The binder covers a mostly helical face of translation initiation factor IF-3 from Katanobacteria, where exposed isoleucines lie among glutamates, lysines and an arginine. It is a 120-residue nanobody, numbered sequentially along its chain rather than by an antibody scheme. The structures here are predicted, and every verdict on binding is computed from them rather than measured.

Target sequence, possibly a single domain of the protein: MYLKLNEKIGSKEVRLIDQNGENVGVKSRDEAIKMAKELGLDLLEVSGSAVPPVCKIIDYNKYLYEQKGKLKKSKSKKTELKEFTMSPNISEGDLNVRIKRAKEFLEDGNMVKFTVKFKGREATYPERGEIKIKIIESELNGMGKVERPLQMVGQLMTVTFMPVSK

Starting nanobody: QVQLQESGGGLVQAGGSLRLSCAASGSTSGIYYMGWYRQAPGKEREQVAGILRDGLAWYADSVKGRFTISRDNDTVYLQMNSLKPEDTAVYYCAARERRGLLSESSFRYWGQGTQVTVSS

In silico complex, binder last:
Amino acid sequence: MYLKLNEKIGSKEVRLIDQNGENVGVKSRDEAIKMAKELGLDLLEVSGSAVPPVCKIIDYNKYLYEQKGKLKKSKSKKTELKEFTMSPNISEGDLNVRIKRAKEFLEDGNMVKFTVKFKGREATYPERGEIKIKIIESELNGMGKVERPLQMVGQLMTVTFMPVSK
Amino acid sequence: QVQLQESGGGLVQAGGSLRLSCAASGSTSGIYYMGWYRQAPGKEREQVAGILRDGLAWYADSVKGRFTISRDNDTVYLQMNSLKPEDTAVYYCAARERRGLLSESSFRYWGQGTQVTVSS
């Protein structure tokens, strides 16, 4: 079982959130379990990384139902990240092909990442890649919004766009 | 070691044209990227256009289709057409050496600026 309920909670003390969502402070685990059982509910550990761990008085079956709903909603989401890799010396024609594809992906609700990959000594002259990305930003204006700004790590220069909400 | 001298600014009616020039002199062999910035009163300085030695160029959205940057060795030009009152600003020529830098602060050389005023 991945979830720690009631007596499965390993800490002797817990930060307790009551059935109304209110933080009622630090309680012993056994007191928190007693409070939950008096309400006909369960004590669930929702954050084990905290000290003391954060626990919540909840209806466990309702919690599982809501978690299944969140997983189903997340899995039905069709947003993907589409990636393009290119040289800083990419031709205008090849760049335009990638831009056209990126527009189509953004219209479909996908995120788009461009990576300029520098080879050898190219990394000492990043300006060419910077200009290519500035061109991409301009051409995608109104269709894509910069999600992650231009950055360079090692020999990779990247920028990420998300679709613009209408 | 590098000096930038701008020329070509002035007063022009809306819809008119101006051509700015910026000549680089001195130890220019290391200059790879040149460009134009502008600053309107009460606003932050913004990049207008940039160009590499081999002619690869970029334009800000606000001027795309109206302005053309070009370069002949160590001289860069900005042809400004269909000028609008919003283009009123001091225009600065800027240059930088080949560096792995991606920000405005990487520009080592700046001109003194030339005023462009577009009247309605």

At the outset, the binder's CDR2 lies across target Arg128, Ile131, Lys132, Lys134 and Ile135, while CDR3 meets Tyr125, Glu127 and Glu130. CDR1 touches Glu127 and Ile131, and the framework reaches as far as Ser138, Glu139 and Asn141. Each candidate is built on, and compared with, the best design so far, called the parent. Substitutions always refer to the binder.

## Candidate 1: Y33L/W58Y

Y33L/W58Y is predicted to strengthen binding. In CDR1, Leu33 gives up the tyrosine's contact with target Ile131. In CDR2, Tyr58 rests against Ile131 and Lys134, whereas tryptophan met Lys134 and Ile135 and hydrogen-bonded to the Lys134 backbone. Binder Ser103 also gains a backbone hydrogen bond to target Glu130. The smaller ring may fit better, but neither substitution is tested alone. Both carry forward.

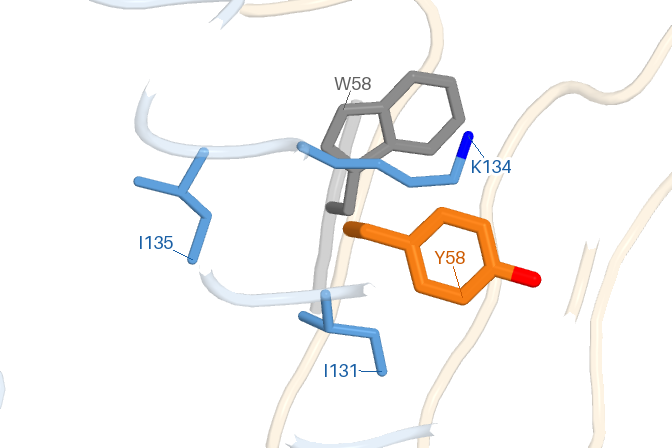
W58Y beside target Ile131, Lys134 and Ile135, with the old side chain gray, the new one orange and target residues blue. Only one of the repeated predictions is pictured each time, with dashes for its possible hydrogen bonds; the text counts only contacts that most of the models share.

## Candidate 2: R98K/L102S

With R98K/L102S in CDR3, computed binding goes down. The parent's Arg98 leans on target Tyr125, and its Leu102 lies against Glu127, Glu130 and Lys134, with a backbone hydrogen bond to Glu130. The variant cannot be placed reliably, so its contacts are unknown. Small, polar serine plausibly covers too little surface, though Lys98 may contribute.

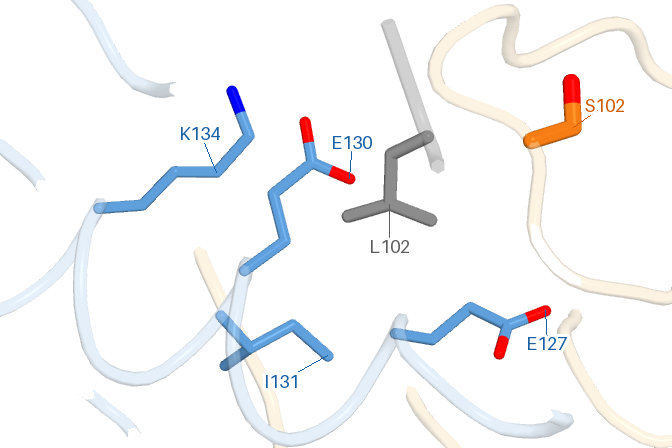
L102S, laid onto the parent's pose, near target Glu127, Glu130, Ile131 and Lys134.

## Candidate 3: Y32F/L52T/L102G

Y32F/L52T/L102G is strongly disfavored by the calculation. No dependable binding arrangement emerges. Binder Tyr32 only grazes the target in the parent, but Leu52 covers target Arg128 and Ile131, and Leu102 sits against the same helix. Removing nonpolar bulk from CDR2 and CDR3 together is a likely cause.

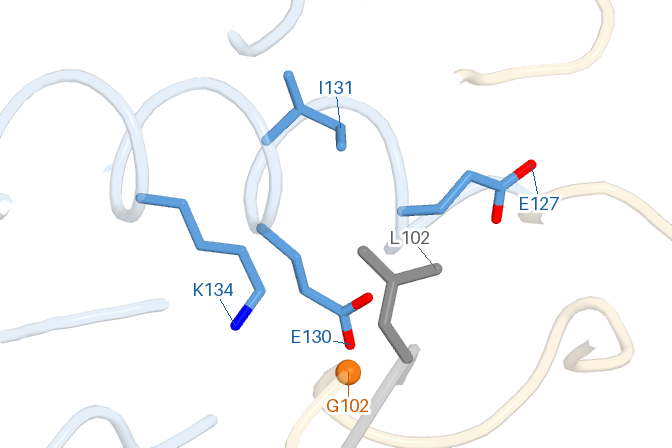
L102G near target Glu127, Glu130, Ile131 and Lys134.

## Candidate 4: L101I/L102R

L101I/L102R is computed to be unfavorable. The parent's Leu101 contacts target Pro126, Glu130 and Leu150, while the variant's position is too uncertain to read. Arginine at 102 might seem suited to the nearby glutamates, but it also puts positive charge near target Lys134. That, or the altered branching at 101, could explain the result.

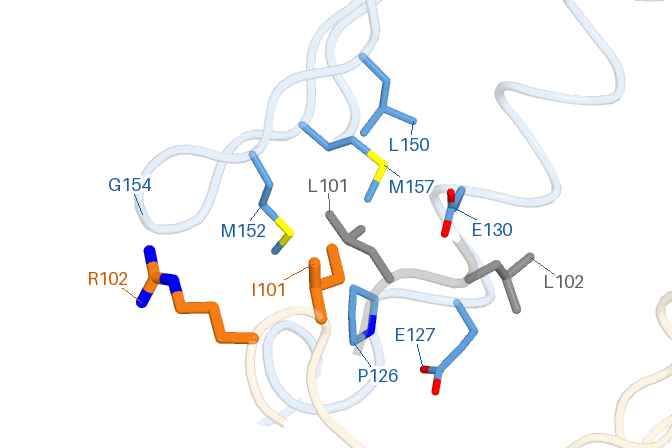
L101I/L102R, laid onto the parent's pose, near target Pro126, Glu127, Glu130, Leu150, Met152 and Met157.

## Candidate 5: L102I

L102I alone brings a large predicted gain. Isoleucine keeps the contacts with target Glu127, Glu130 and Lys134 and the backbone hydrogen bond to Glu130, and it adds Ile131. Branching closer to the backbone appears to fit this nonpolar spot better, outweighing the loss of binder Ser103's hydrogen bond. This becomes the parent.

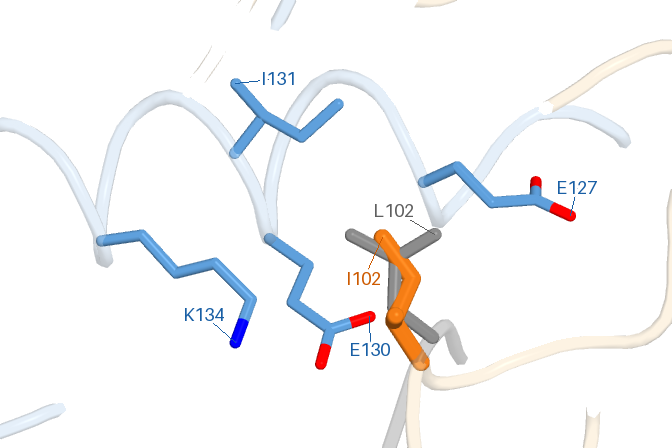
L102I among target Glu127, Glu130, Ile131 and Lys134.

## Candidate 6: L52T/L56A

L52T/L56A is predicted to weaken binding sharply. Together the two CDR2 leucines cover target Arg128, Ile131 and Lys132. Thr52 merely brushes Ile131, and Ala56 retains that contact only. The shorter side chains probably leave the isoleucine and the hydrocarbon stems of its basic neighbors poorly buried.

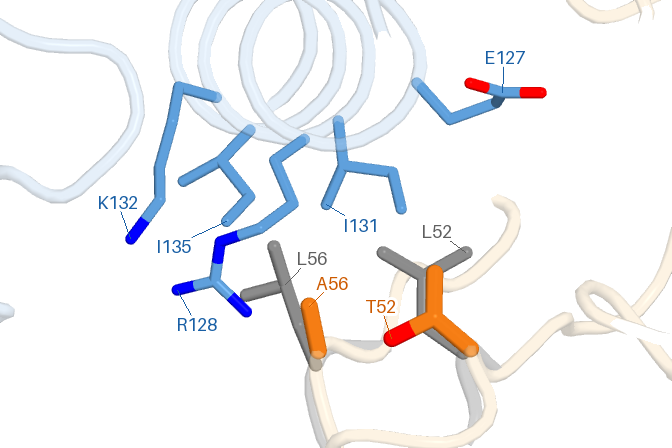
L52T/L56A facing target Glu127, Arg128, Ile131, Lys132 and Ile135.

## Candidate 7: D54G

D54G leaves computed binding essentially unchanged. The CDR2 aspartate forms a salt bridge with target Arg128, and glycine makes no lasting contact. An exposed ion pair may earn little more than it costs to strip water from the charges. The parent keeps Asp54.

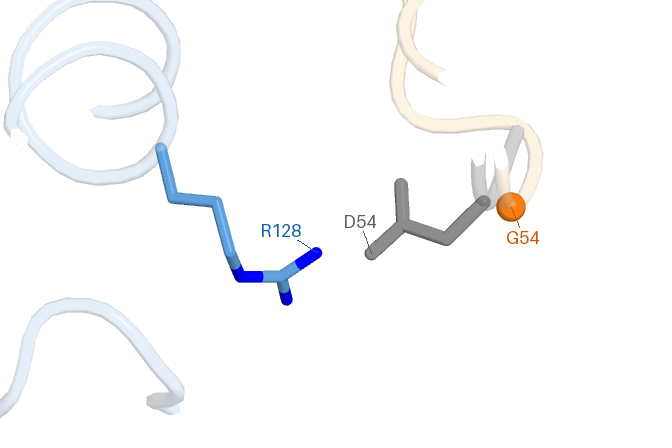
D54G opposite target Arg128.

## Candidate 8: Y32P/R99H/S103T

Y32P/R99H/S103T is favored by the calculation. Pro32 drops the tyrosine's contacts with target Tyr125 and Glu127, and His99 takes up both. Where Arg99 offered a backbone hydrogen bond to Glu127, histidine supplies both ring packing and a hydrogen bond. Position 103 has no stable contact before or after. His99 is the most visible contributor, but this comparison cannot separate the three, and all enter the parent.

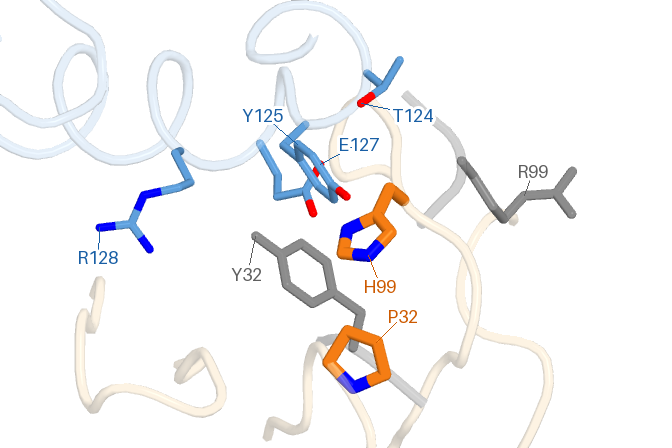
Y32P and R99H near target Thr124, Tyr125, Glu127 and Arg128.

## Candidate 9: R96K/G100E/L101W

For R96K/G100E/L101W, computed binding falls steeply. Lys96 preserves the salt bridge to target Glu127. Glu100, however, loses glycine's backbone hydrogen bond to that residue and brings a like charge near it. Trp101 leaves Glu130 for Met152. These CDR3 changes seem to outweigh a new hydrogen bond from framework Asp61 to target Asn141.

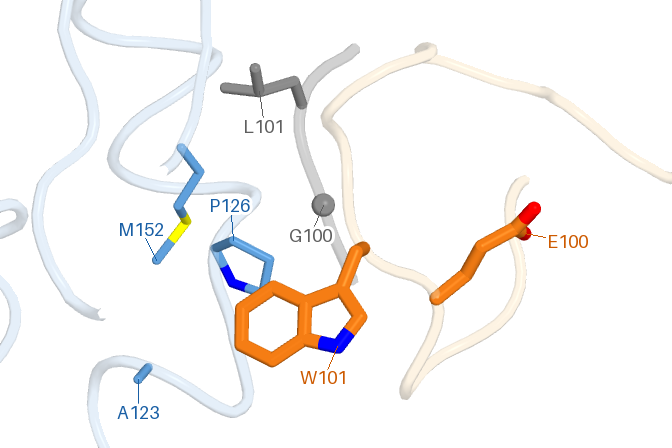
G100E and L101W near target Ala123, Pro126 and Met152, with the parent laid onto the new pose.

## Candidate 10: G100R/L101V

G100R/L101V produces a large predicted loss. Neither new residue holds onto the target, the nanobody shifts, and binder His99 loses its contacts with Tyr125 and Glu127. New interactions from binder Pro32, Asp61 and Arg96 do not compensate. With both charges faring badly at 100, the loop may need glycine's small size or flexibility, although position 101 changes in both cases.

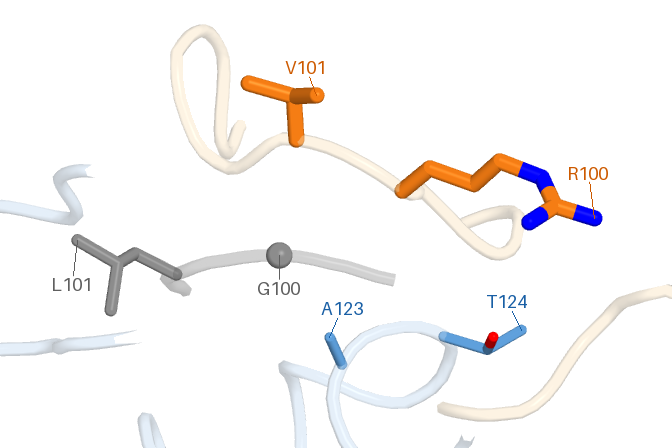
G100R/L101V near target Ala123 and Thr124, with the parent laid onto the new pose.

## Candidate 11: L56I

The calculation disfavors L56I. Binder Leu56 packs against target Ile131 and Lys132, whereas isoleucine only skims these and Arg128. The exchange that helps at 102 thus hurts here, probably because this site needs bulk farther from the backbone.

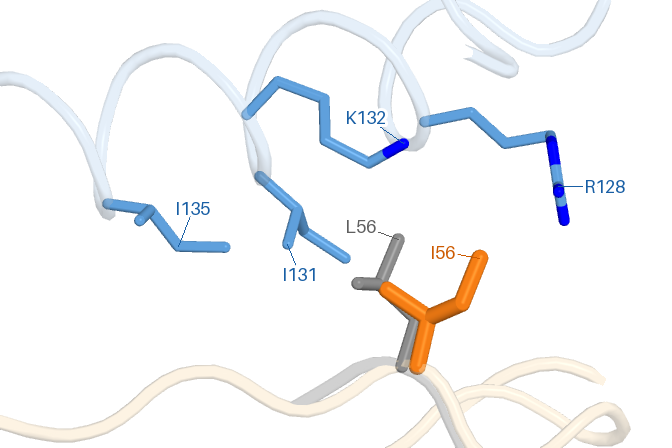
L56I beside target Arg128, Ile131, Lys132 and Ile135.

## Candidate 12: Y58F/R96Y

Y58F/R96Y is computed to be strongly unfavorable. Phe58 maintains the ring's contacts with target Ile131 and Lys134, but Tyr96 forfeits the salt bridge to Glu127 and gains nothing in return. The missing positive charge is the clearer explanation, though the hydroxyl at 58 could also matter.

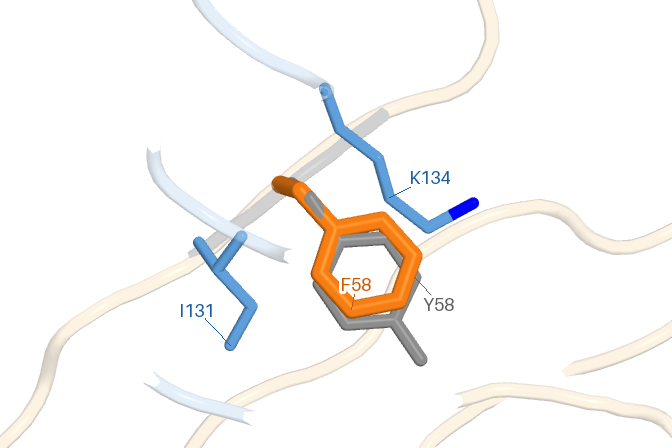
Y58F against target Ile131 and Lys134.

## Candidate 13: H99R/I102G

H99R/I102G is predicted to weaken binding greatly. Arg99 makes only glancing contacts. Gly102 keeps the backbone hydrogen bond to target Glu130 but none of isoleucine's packing. Binder Gly100 and Leu101 also lose their contacts, and Arg96 switches from Glu127 to Glu130. The side chains at 99 and 102 appear to help seat the whole loop.

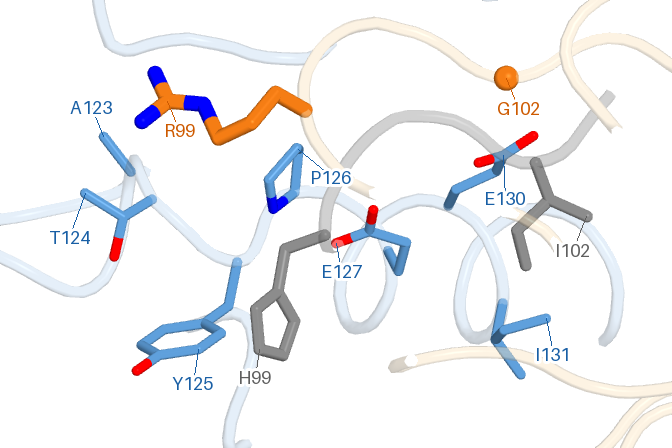
H99R/I102G along target Ala123 to Glu127, Glu130 and Ile131.

## Candidate 14: H99V/G100V/L101V

Computed binding drops far below the parent's with H99V/G100V/L101V. The original residues engage target Tyr125, Glu127 and Glu130, and without them no trustworthy placement is found. Three consecutive valines remove histidine's hydrogen-bonding ring and may restrict the turn that CDR3 needs.

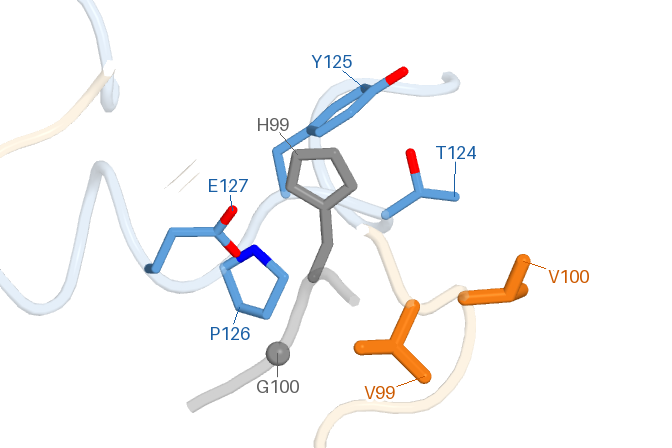
H99V and G100V, laid onto the parent's pose, near target Thr124, Tyr125, Pro126 and Glu127.

## Candidate 15: H99R

H99R on its own gives a predicted loss. Arginine still touches target Tyr125 but no longer packs against or hydrogen-bonds to Glu127. Binder Gly100 also loses its bond to Glu127, while Leu101 picks up Leu150. This isolates histidine's advantage in this parent and suggests that fit matters more at 99 than a charge opposite to the glutamate's.

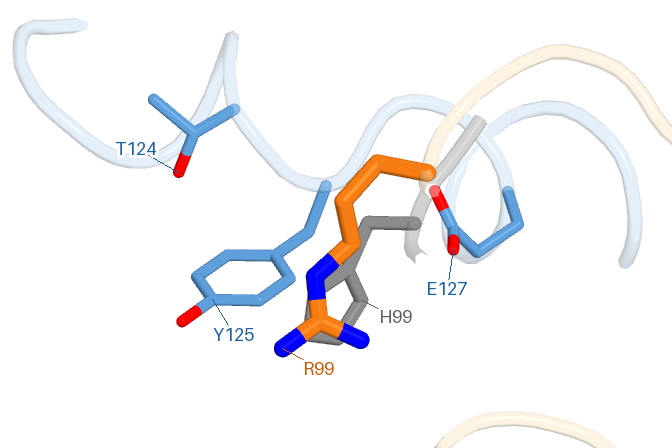
H99R beside target Thr124, Tyr125 and Glu127.

## Candidate 16: L56I/Y58E

L56I/Y58E is heavily disfavored by the calculation. The parent's two residues cover target Ile131, Lys132 and Lys134, but the variant's arrangement is unresolved. Ile56 is already unfavorable alone. The larger drop here suggests that glutamate cannot replace a ring over Ile131, even with Lys134 nearby.

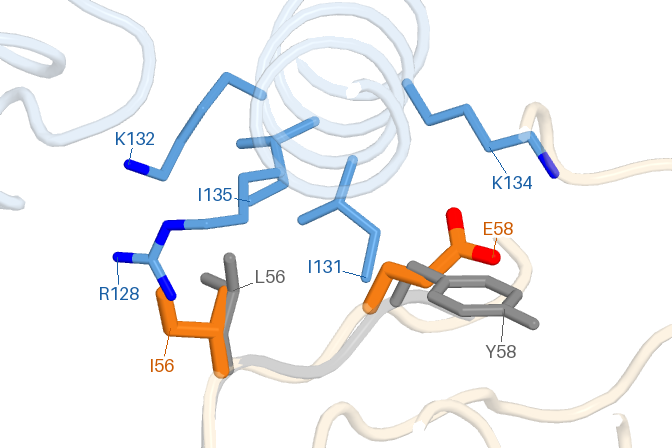
L56I/Y58E, with target Arg128, Ile131, Lys132, Lys134 and Ile135.

## Candidate 17: L56P/Y58F

L56P/Y58F leads to a large predicted loss. Phe58 again retains its contacts with target Ile131 and Lys134, while Pro56 loses Lys132 and scarcely reaches Ile131. Proline's short reach and constrained backbone are plausible causes, but a cost from Phe58 is not excluded.

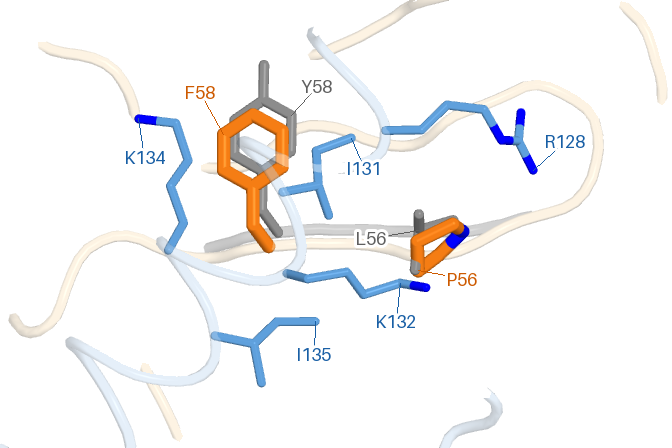
L56P/Y58F near target Arg128, Ile131, Lys132, Lys134 and Ile135.

## What the target wants

The best design is candidate 8, which carries Y32P/Y33L/W58Y/R99H/L102I/S103T relative to the start. Its interface is modelled with confidence, and its predicted binding is far stronger than the starting nanobody's.

Final sequence: QVQLQESGGGLVQAGGSLRLSCAASGSTSGIPLMGWYRQAPGKEREQVAGILRDGLAYYADSVKGRFTISRDNDTVYLQMNSLKPEDTAVYYCAARERHGLITESSFRYWGQGTQVTVSS

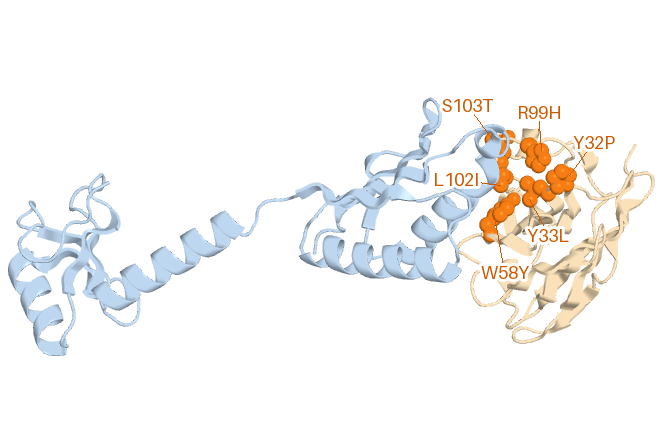
The whole final complex, with the target pale blue, the binder pale orange and side chains that differ from the start as orange spheres.

The predictions favor close nonpolar packing around target Ile131, supplied by binder Leu52, Leu56, Tyr58 and Ile102. Shape matters, since single substitutions favor leucine at 56 but isoleucine at 102. Position 58 appears to need an aromatic ring, and phenylalanine is never tested there alone.

Target Glu127 is the main polar anchor. The favored arrangement gives it a positive partner at binder 96, histidine at 99 and a backbone hydrogen bond from Gly100, while Leu101 and Ile102 cover target Glu130. Framework Asp61 and Lys64 hold the far edge at target Ser138 and Glu139, though neither is varied. Binder Asp54's salt bridge appears dispensable.

The calculations argue against shrinking the nonpolar side chains at 52, 56 and 102, adding a side chain at 100, or removing the charge at 96, although that evidence comes from combined substitutions. They also disfavor trading well-fitted residues at 58, 99 or 102 for charged ones merely because an opposite charge lies nearby.